Side-chain replacements in an antibody Fv against a PRC-barrel protein

The target was the PRC-barrel domain-containing protein from Gammaproteobacteria bacterium TMED182.

Target sequence: MQQGDIVSIVTISGEYVGEVSEFLSDNSIRLSNPRMILSDGKGQMGFAKGICVSGVESPEEQIFMSYVFIAETNDKVANAWKEATSQIITAPKPTLVK

Starting Fv, with the heavy and light chains each numbered sequentially: VH: QVQLVQSGAEVKKPGSSVKVSCKASGYTSDDFIVHWVRQAPGQGLEWMGWIYTFGSFTQYNEKFKGRVTITADKSTSTAYMELSSLRSEDTAVYYCARKDGYELYWGQGTTVTVSS VL: DIQMTQSPSSLSASVGDRVTITCKASQNVRNYLAWYQQKPGKAPKSLISSASYLQSGVPSRFSGSGSGTDFTLTISSLQPEDFATYFCQQHHSDDRTFGQGTKVEIK

The two are predicted to dock like this:
């Protein structure tokens, strides 16, 4: 897992998807264009209307600290994230897990 | 190349709802992304929202204040847009646009007329 | 909401002319700007994404440039099939607004 990968992080506050901007030394990560995942537990998913109630709704970057675990985002959720963030609209690049 | 066929023209009264369908011709089993855009007579284009069938991810234009609901049926390769509490200002041609790789492919349009 | 303003609203040109259409955003939209072509009675067609990336199957006479708030669509040598209305769209914010359109007519 490296800079530029699209990852899913699980924290005690929720699950988030974003592009790795930087791995930090204290069990922290900086994600670009993070989105919070909402799920009904029955296969319906979506992005929350923000990362936190009082914060900037769609921050360009966010530091996440003390996450439970980090995983590579599956291709389908990564596609949803790309559509929501308008990041890729040309030919695939390495950061598209291809 | 996938062709999109939309449902036929509709005439509606104010306060009612309309549901427009957008079906991809031919078979496809993959998840898909569809955008909905409308165009009032003699006016420009207005983006309404999108759906991705995987997980039913959606995003809506806030200007519709929850009057729009976008759904899809992956098994029939069909997307739907429902607009409720119709007003005369909702008279427009409604287009679906489906992502295929890096391209958008557009349906033929569905005329919705809202008049008393 | 981000307002998108196109200039001119319409223009008349001859086959072979160089045509330039501008699009101005009320706020910085970086390079999240698309261009579409629409002929009367037809659905829009995608031309350019990310301000400058030509879509598949679009002739190379079409080009886009700009970033931030000021964007340009250029047709280097106008062809008979290019008489249409052209729209810009920003996709930086959640409202994804379009410009009002520029009609390109035969002179």
């Amino acid at each position: 897992m490296q800079q530029g990968d699209i990852v899913s992080i699980v924290t005690i506050s929720g699950e988030y998807v974003g592009e790795v901007s930087e791995f930090l030394s204290d069990n922290s990560i900086r994600l670009s264009n993070p989105r919070m995942i909402l799920s009904d537990g029955k296969g319906q998913m979506g992005f929350a209307k923000g990362i936190c109630v009082s914060g900037v709704e769609s921050p360009e970057e966010q530091i996440f600290m003390s996450y439970v675990f980090i995983a590579e985002t599956n291709d389908k959720v990564a596609n949803a994230w790309k559509e929501a963030t308008s990041q890729i609209i040309t030919a695939p690049k390495p950061t598209l897990v291809k | 190349q996938v062709q999109l066929v939309q449902s036929g023209a509709e005439v509606k009264k104010p306060g009612s709802s309309v549901k427009v369908s957008c079906k991809a011709s031919g078979y496809t089993s993959d998840d898909f992304i569809v955008h909905w855009v409308r165009q009032a007579p003699g006016q420009g284009l207005e983006w309404m929202g999108w759906i991705y069938t995987f997980g039913s991810f959606t995003q809506y234009n806030e200007k519709f204040k929850g009057r729009v609901t976008i759904t899809a049926d992956k098994s029939t390769s069909t997307a739907y847009m429902e607009l409720s509490s119709l007003r005369s200002e909702d008279t427009a041609v409604y287009y679906c646009a489906r992502k295929d790789g890096y391209e958008l492919y557009w349906g033929q349009g569905t005329t919705v007329t809202v008049s008393s | 909401d981000i307002q998108m303003t196109q200039s001119p609203s319409s223009l008349s040109a001859s086959v072979g002319d160089r045509v330039t259409i501008t699009c101005k955003a009320s706020q910085n939209v970086r390079n999240y700007l698309a261009w579409y072509q629409q002929k009367p009675g037809k659905a829009p067609k995608s031309l350019i994404s990310s301000a400058s990336y030509l879509q598949s199957g679009v002739p190379s006479r079409f080009s886009g440039s700009g970033s931030g708030t000021d964007f340009t669509l250029t047709i280097s040598s106008l062809q008979p099939e290019d008489f249409a209305t052209y729209f810009c769209q920003q996709h930086h914010s959640d409202d994804r607004t379009f410009g009002q359109g520029t009609k390109v007519e035969i002179k």

All structures here were modelled, so every effect on binding is a prediction and not a measurement.

The first mutant was heavy F54W, replacing a CDR-H2 phenylalanine that lay against K76 and V77 on a target helix. Predicted affinity fell, and the starting design remained the running best. The tryptophan kept both contacts and also reached target M45, so the contacts alone did not explain the decline.

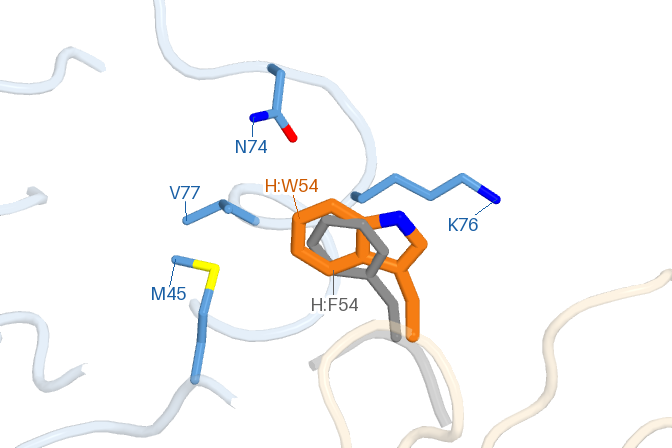
Heavy F54W, with the old side chain in gray, the new one in orange, and target M45, K76 and V77 in blue. Only one of the repeated predictions is pictured each time, with dashes for its possible hydrogen bonds; a bond that most other predictions lack is treated as absent in the text.

Heavy G55F added a ring to a glycine whose backbone hydrogen-bonded to that of M45, in a target strand. Predicted affinity fell sharply. The mutant could not be placed reliably on the target, perhaps because a rigid, bulky ring was hard to accommodate beside the paired backbones.

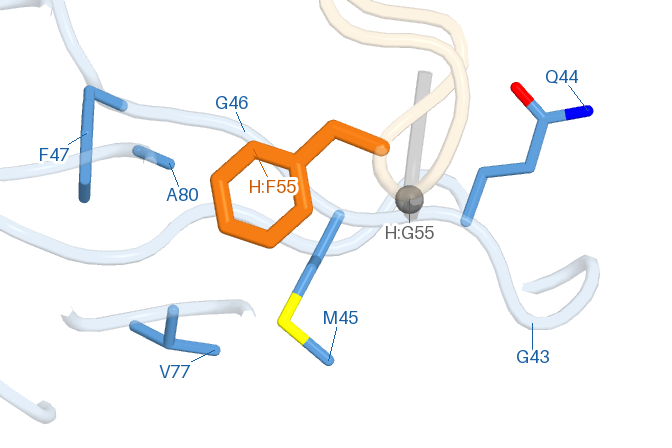
Heavy G55F beside target Q44, M45, G46 and V77.

In heavy Y52P, proline replaced a tyrosine resting on target K76, N79 and A80. The result was a large fall in predicted affinity, with no dependable model of the complex. Proline offers little packing surface and restricts the backbone, and either property could have mattered.

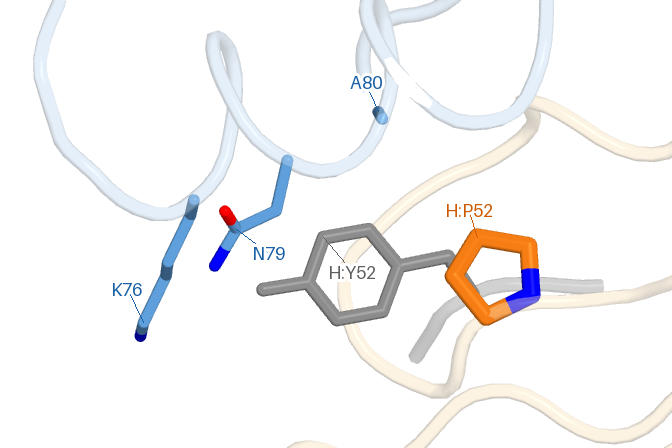
Heavy Y52P with target K76, N79 and A80.

Heavy D31E/H35F changed an aspartate that formed a salt bridge with target K76 and a histidine that hydrogen-bonded to target E83. Predicted affinity fell steeply, and the binding geometry became uncertain. Glutamate retains the charge, whereas phenylalanine cannot hydrogen-bond to a carboxylate, which made H35F the likelier cause, although neither replacement was tried alone.

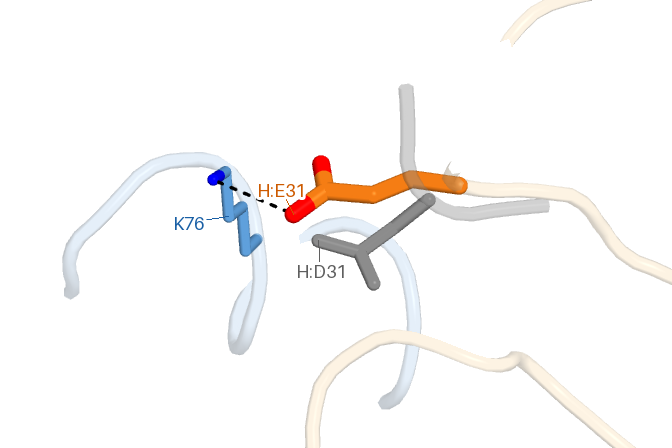
Heavy D31E next to target K76.

Heavy W50F shrank a ring that lay over target E83 and A84. Predicted affinity fell far below that of the running best, and no convincing complex emerged. The broad indole probably covered this part of the helix in a way that phenylalanine could not.

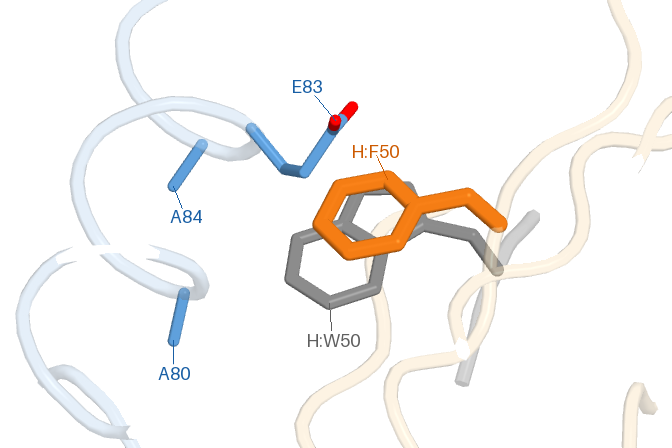
Heavy W50F with target A80, E83 and A84.

Heavy Y52F/F57G came with light R96N. Heavy Y52 had touched target K76, N79 and A80, heavy F57 had nestled among I37, M45, G46, F47 and A80, and light R96 had hydrogen-bonded to the E83 backbone. Predicted affinity fell heavily, leaving no trustworthy binding mode. Removing the well-packed ring at heavy 57 was a plausible cause, but the three effects could not be separated.

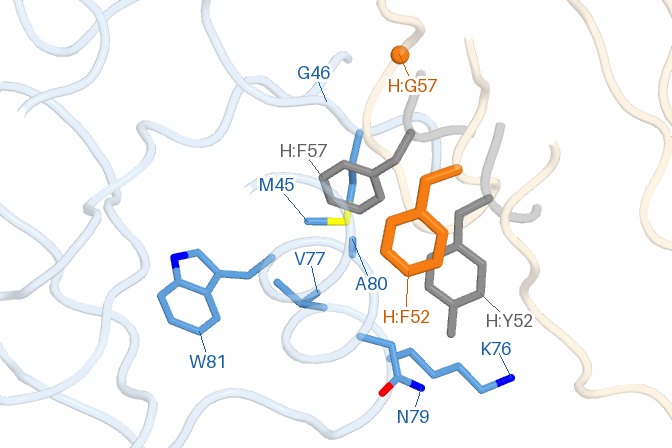
Heavy Y52F/F57G laid onto the earlier design's pose, near target M45, G46, K76, N79 and A80.

Heavy K99R exchanged the CDR-H3 lysine that formed a salt bridge with target E83. Predicted affinity rose, and this mutant became the running best. Arginine kept the bridge, while light R96 gained a hydrogen bond to the target A84 backbone and heavy F54 lost contact with V77. With its longer reach and several hydrogen-bond donors, arginine may have met the carboxylate more favorably.

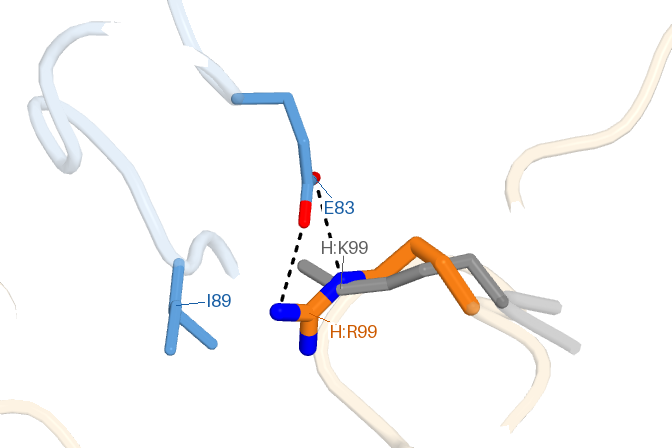
Heavy K99R with target E83 and I89.

On that background came heavy Y52L/G55Y with light Y53R. Heavy Y52 had rested on target N79 and A80, heavy G55 had paired with the M45 backbone, and light Y53 had no consistent partner. Predicted affinity fell by a wide margin. The binder shifted, with leucine touching only A80, the new tyrosine meeting M45 without the backbone bond, and arginine finding no lasting contact. Light D94 also lost a hydrogen bond to target S58. Disturbed CDR-H2 packing seemed the likeliest explanation.

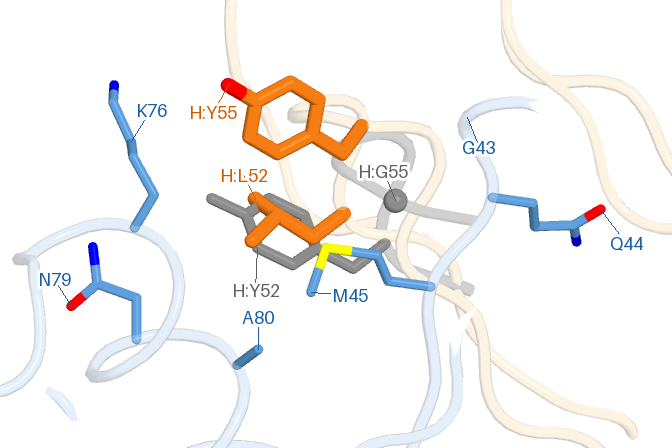
Heavy Y52L/G55Y near target Q44, M45, N79 and A80.

Heavy G55K was paired with light D94W. The glycine had bonded to the target M45 backbone, and in the running best the aspartate had a salt bridge to target R35 and a hydrogen bond to S58. Predicted affinity rose, so both replacements were carried forward. Lysine preserved the backbone bond and leaned on M45, while tryptophan lay against target A48 and K49. Heavy S56 reached target Q44 and light R30 formed a salt bridge with E60, although heavy E62 lost its bridge to K49. A flexible chain may have fitted heavy 55 where a ring did not, but the gain belonged to the pair.

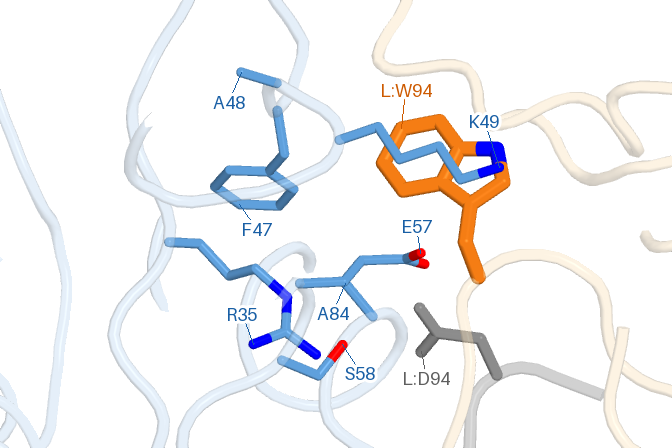
Light D94W among target R35, A48, K49 and S58.

The next mutant combined heavy F57W/T58V with the reversion light W94D. Heavy F57 had touched target I37, M45, G46, F47, V77 and A80, heavy T58 had no regular contact, and light W94 had lain on A48 and K49. A rise in predicted affinity made this the running best. Heavy W57 kept the same neighbors, and V58 packed against target Q44 and bonded backbone to backbone with M45, while light D94 only grazed the target. Heavy S56 also bonded to the M45 backbone, and heavy Y60 and I70 to Q44, though light R30 lost its bridge to E60. Together, the replacements appeared to seat CDR-H2 more closely along the target strand.

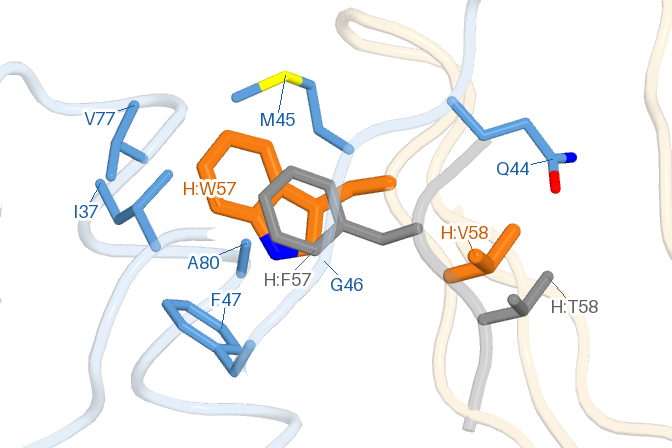
Heavy F57W/T58V with target I37, Q44, M45, F47 and A80.

Heavy F54L put a branched aliphatic side chain in place of the ring against target K76. Predicted affinity fell sharply. Leucine still touched K76, and heavy Q59 gained contacts with target F47, but heavy D31 lost its salt bridge to K76, heavy K55 its backbone bond to M45, and heavy S56 its packing on Q44. The phenylalanine may therefore have helped to position its neighbors.

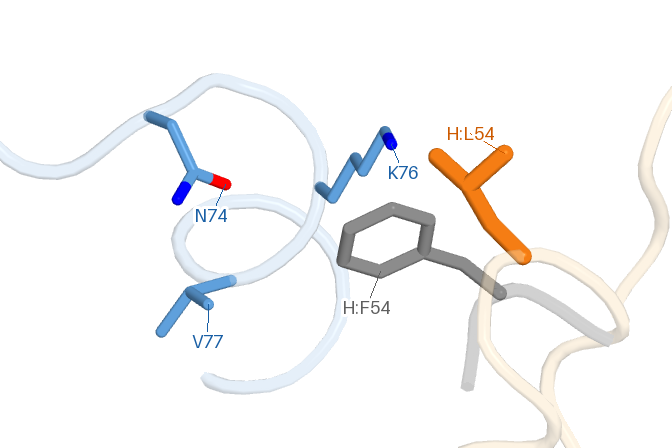
Heavy F54L beside target N74, K76 and V77.

Heavy Y52H/Y102W was tried with light N31Q. Heavy Y52 had covered target K76, N79 and A80 and hydrogen-bonded to N79, heavy Y102 had touched T90, and light N31 had no stable contact. There was a large fall in predicted affinity, and the complex could not be modelled with confidence. Histidine may have been too small and polar to stand in for Y52, though its effect was not isolated.

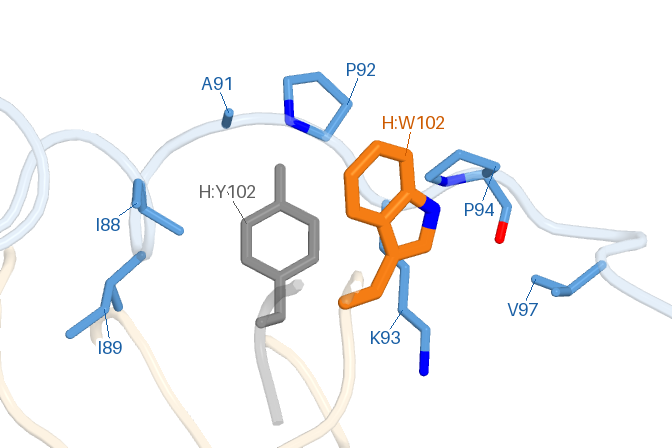
Heavy Y102W laid onto the earlier design's pose, near target I88, I89, A91 and P92.

Heavy H35K/K55Y/W57Y altered the histidine bonded to target E83, the lysine on M45, and the tryptophan spanning the patch around I37, F47 and A80. Predicted affinity fell steeply. Without a reliable structure no single cause could be assigned, but the result was consistent with the earlier mutants carrying a ring at heavy 55.

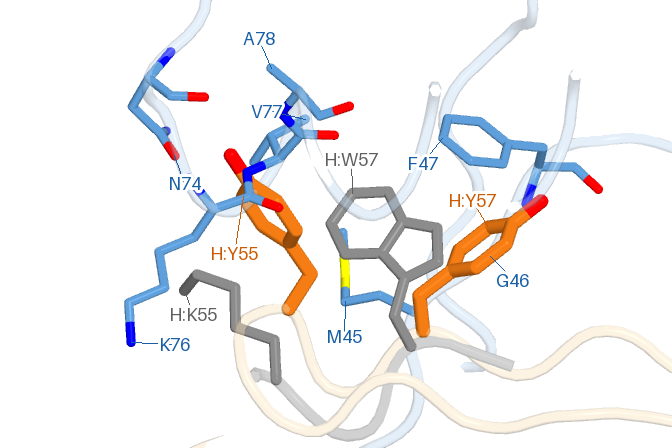
Heavy K55Y/W57Y laid onto the earlier design's pose, with target M45, G46, F47 and V77.

Heavy S29D accompanied light Y32R/H92K. The serine had no steady partner, light Y32 had rested on target S86 and hydrogen-bonded to Q87, and light H92 had brushed E60. Predicted affinity stayed about level, and the running best was retained. Arginine kept the Q87 bond without the S86 packing, and light K92 and R30 both formed salt bridges with E60. Such bridges on a loop may have barely repaid the cost of shedding water.

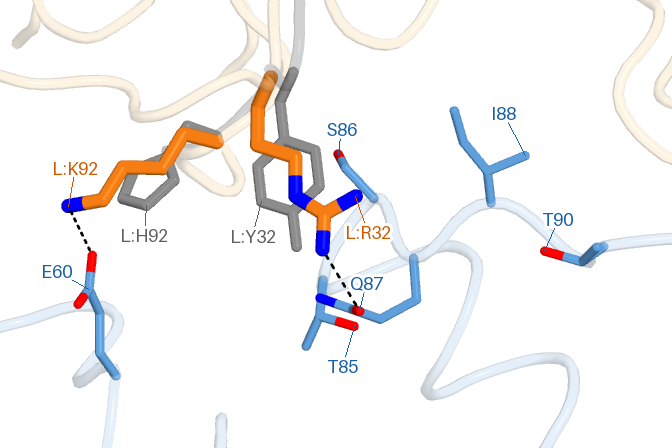
Light Y32R/H92K with target E60, S86 and Q87.

Heavy S29D and light Y32R were then tried as a pair, again replacing the unengaged serine and the tyrosine on target S86 and Q87. Predicted affinity hardly moved, and neither was kept. The aspartate found no partner and the arginine only skimmed target N33, T85, S86 and Q87, suggesting that the tyrosine's contacts contributed little.

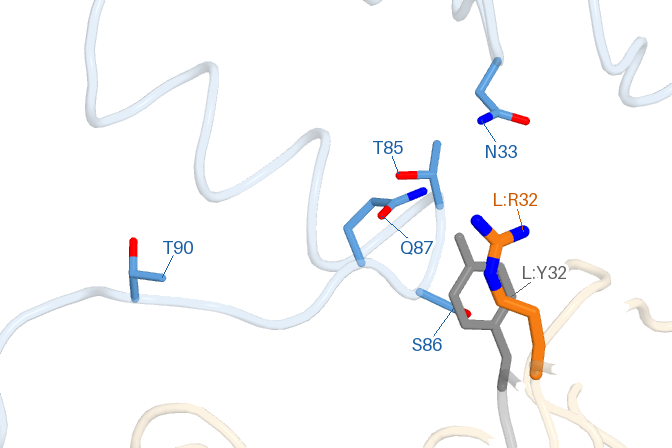
Light Y32R near target N33, T85, S86 and Q87.

Heavy S29D/Y102E with light Y32R repeated those replacements and also removed the CDR-H3 ring lying on target T90. Predicted affinity was essentially unchanged, so the running best stood. Heavy D29 remained unengaged, the glutamate scarcely reached T90, and the arginine grazed target N33 and E60. Heavy F54 regained target V77 and light D95 formed a salt bridge with K49. Either both tyrosines were dispensable or the new contacts offset their loss.

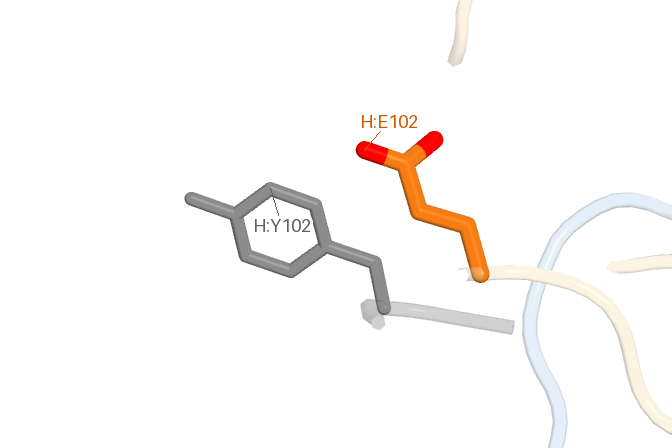
Heavy Y102E, with the old binder laid onto the new pose and no target residue near enough to draw.

Heavy Y52E/K55F replaced the tyrosine on target K76, N79 and A80 and the lysine that packed and bonded with M45. Predicted affinity fell greatly. In a shifted complex, glutamate only brushed A80, and phenylalanine touched M45 and V77 without the backbone bond. Heavy S56 lost its own bond to M45, heavy W50 left A80, and heavy W57 left I37. The pair probably unseated CDR-H2 from both helix and strand.

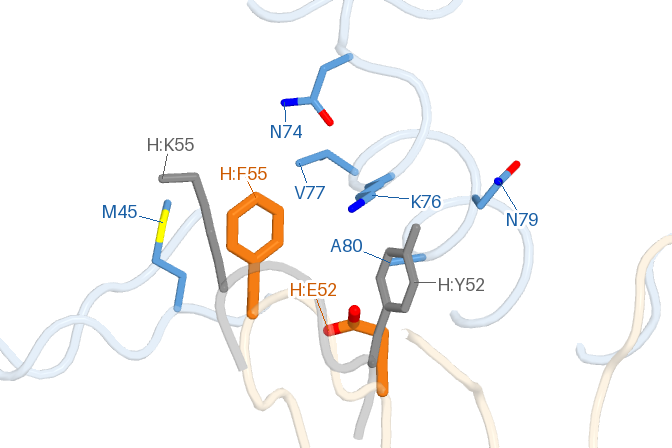
Heavy Y52E/K55F with target M45, K76, V77, N79 and A80.

The best design overall carried heavy G55K/F57W/T58V/K99R and the original light chain, and its predicted affinity was far above that of the start.

Its sequence: VH: QVQLVQSGAEVKKPGSSVKVSCKASGYTSDDFIVHWVRQAPGQGLEWMGWIYTFKSWVQYNEKFKGRVTITADKSTSTAYMELSSLRSEDTAVYYCARRDGYELYWGQGTTVTVSS VL: DIQMTQSPSSLSASVGDRVTITCKASQNVRNYLAWYQQKPGKAPKSLISSASYLQSGVPSRFSGSGSGTDFTLTISSLQPEDFATYFCQQHHSDDRTFGQGTKVEIK

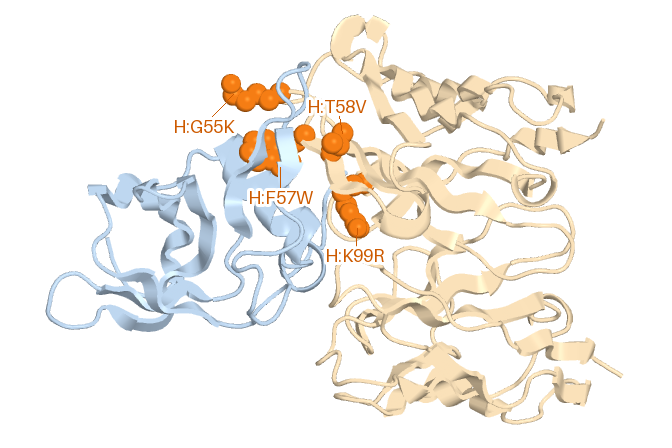
The whole final complex, with the target in pale blue, the binder in pale orange, and side chains that differ from the start as orange spheres.

Against this target, the predictions favored an interface carried by heavy CDR-H2, lying across the target helix from K76 to A84 and the strand around M45. They favored tryptophan at heavy 50, tyrosine at 52 and phenylalanine at 54, where both a larger ring and leucine lowered predicted affinity. Along the strand they favored a flexible lysine at heavy 55, a large aromatic at 57 and valine at 58, with backbone hydrogen bonds to M45, although these replacements were only assessed in combinations. Target E83 was best met by arginine at heavy 99, with histidine retained at heavy 35.

Light 32 and heavy 102 appeared tolerant of charged side chains, and extra salt bridges to target E60 brought no evident predicted gain. The changes to avoid, according to the predictions, were an aromatic ring at heavy 55, smaller side chains in place of the CDR-H2 aromatics, and replacements that pulled this loop's backbone away from target M45.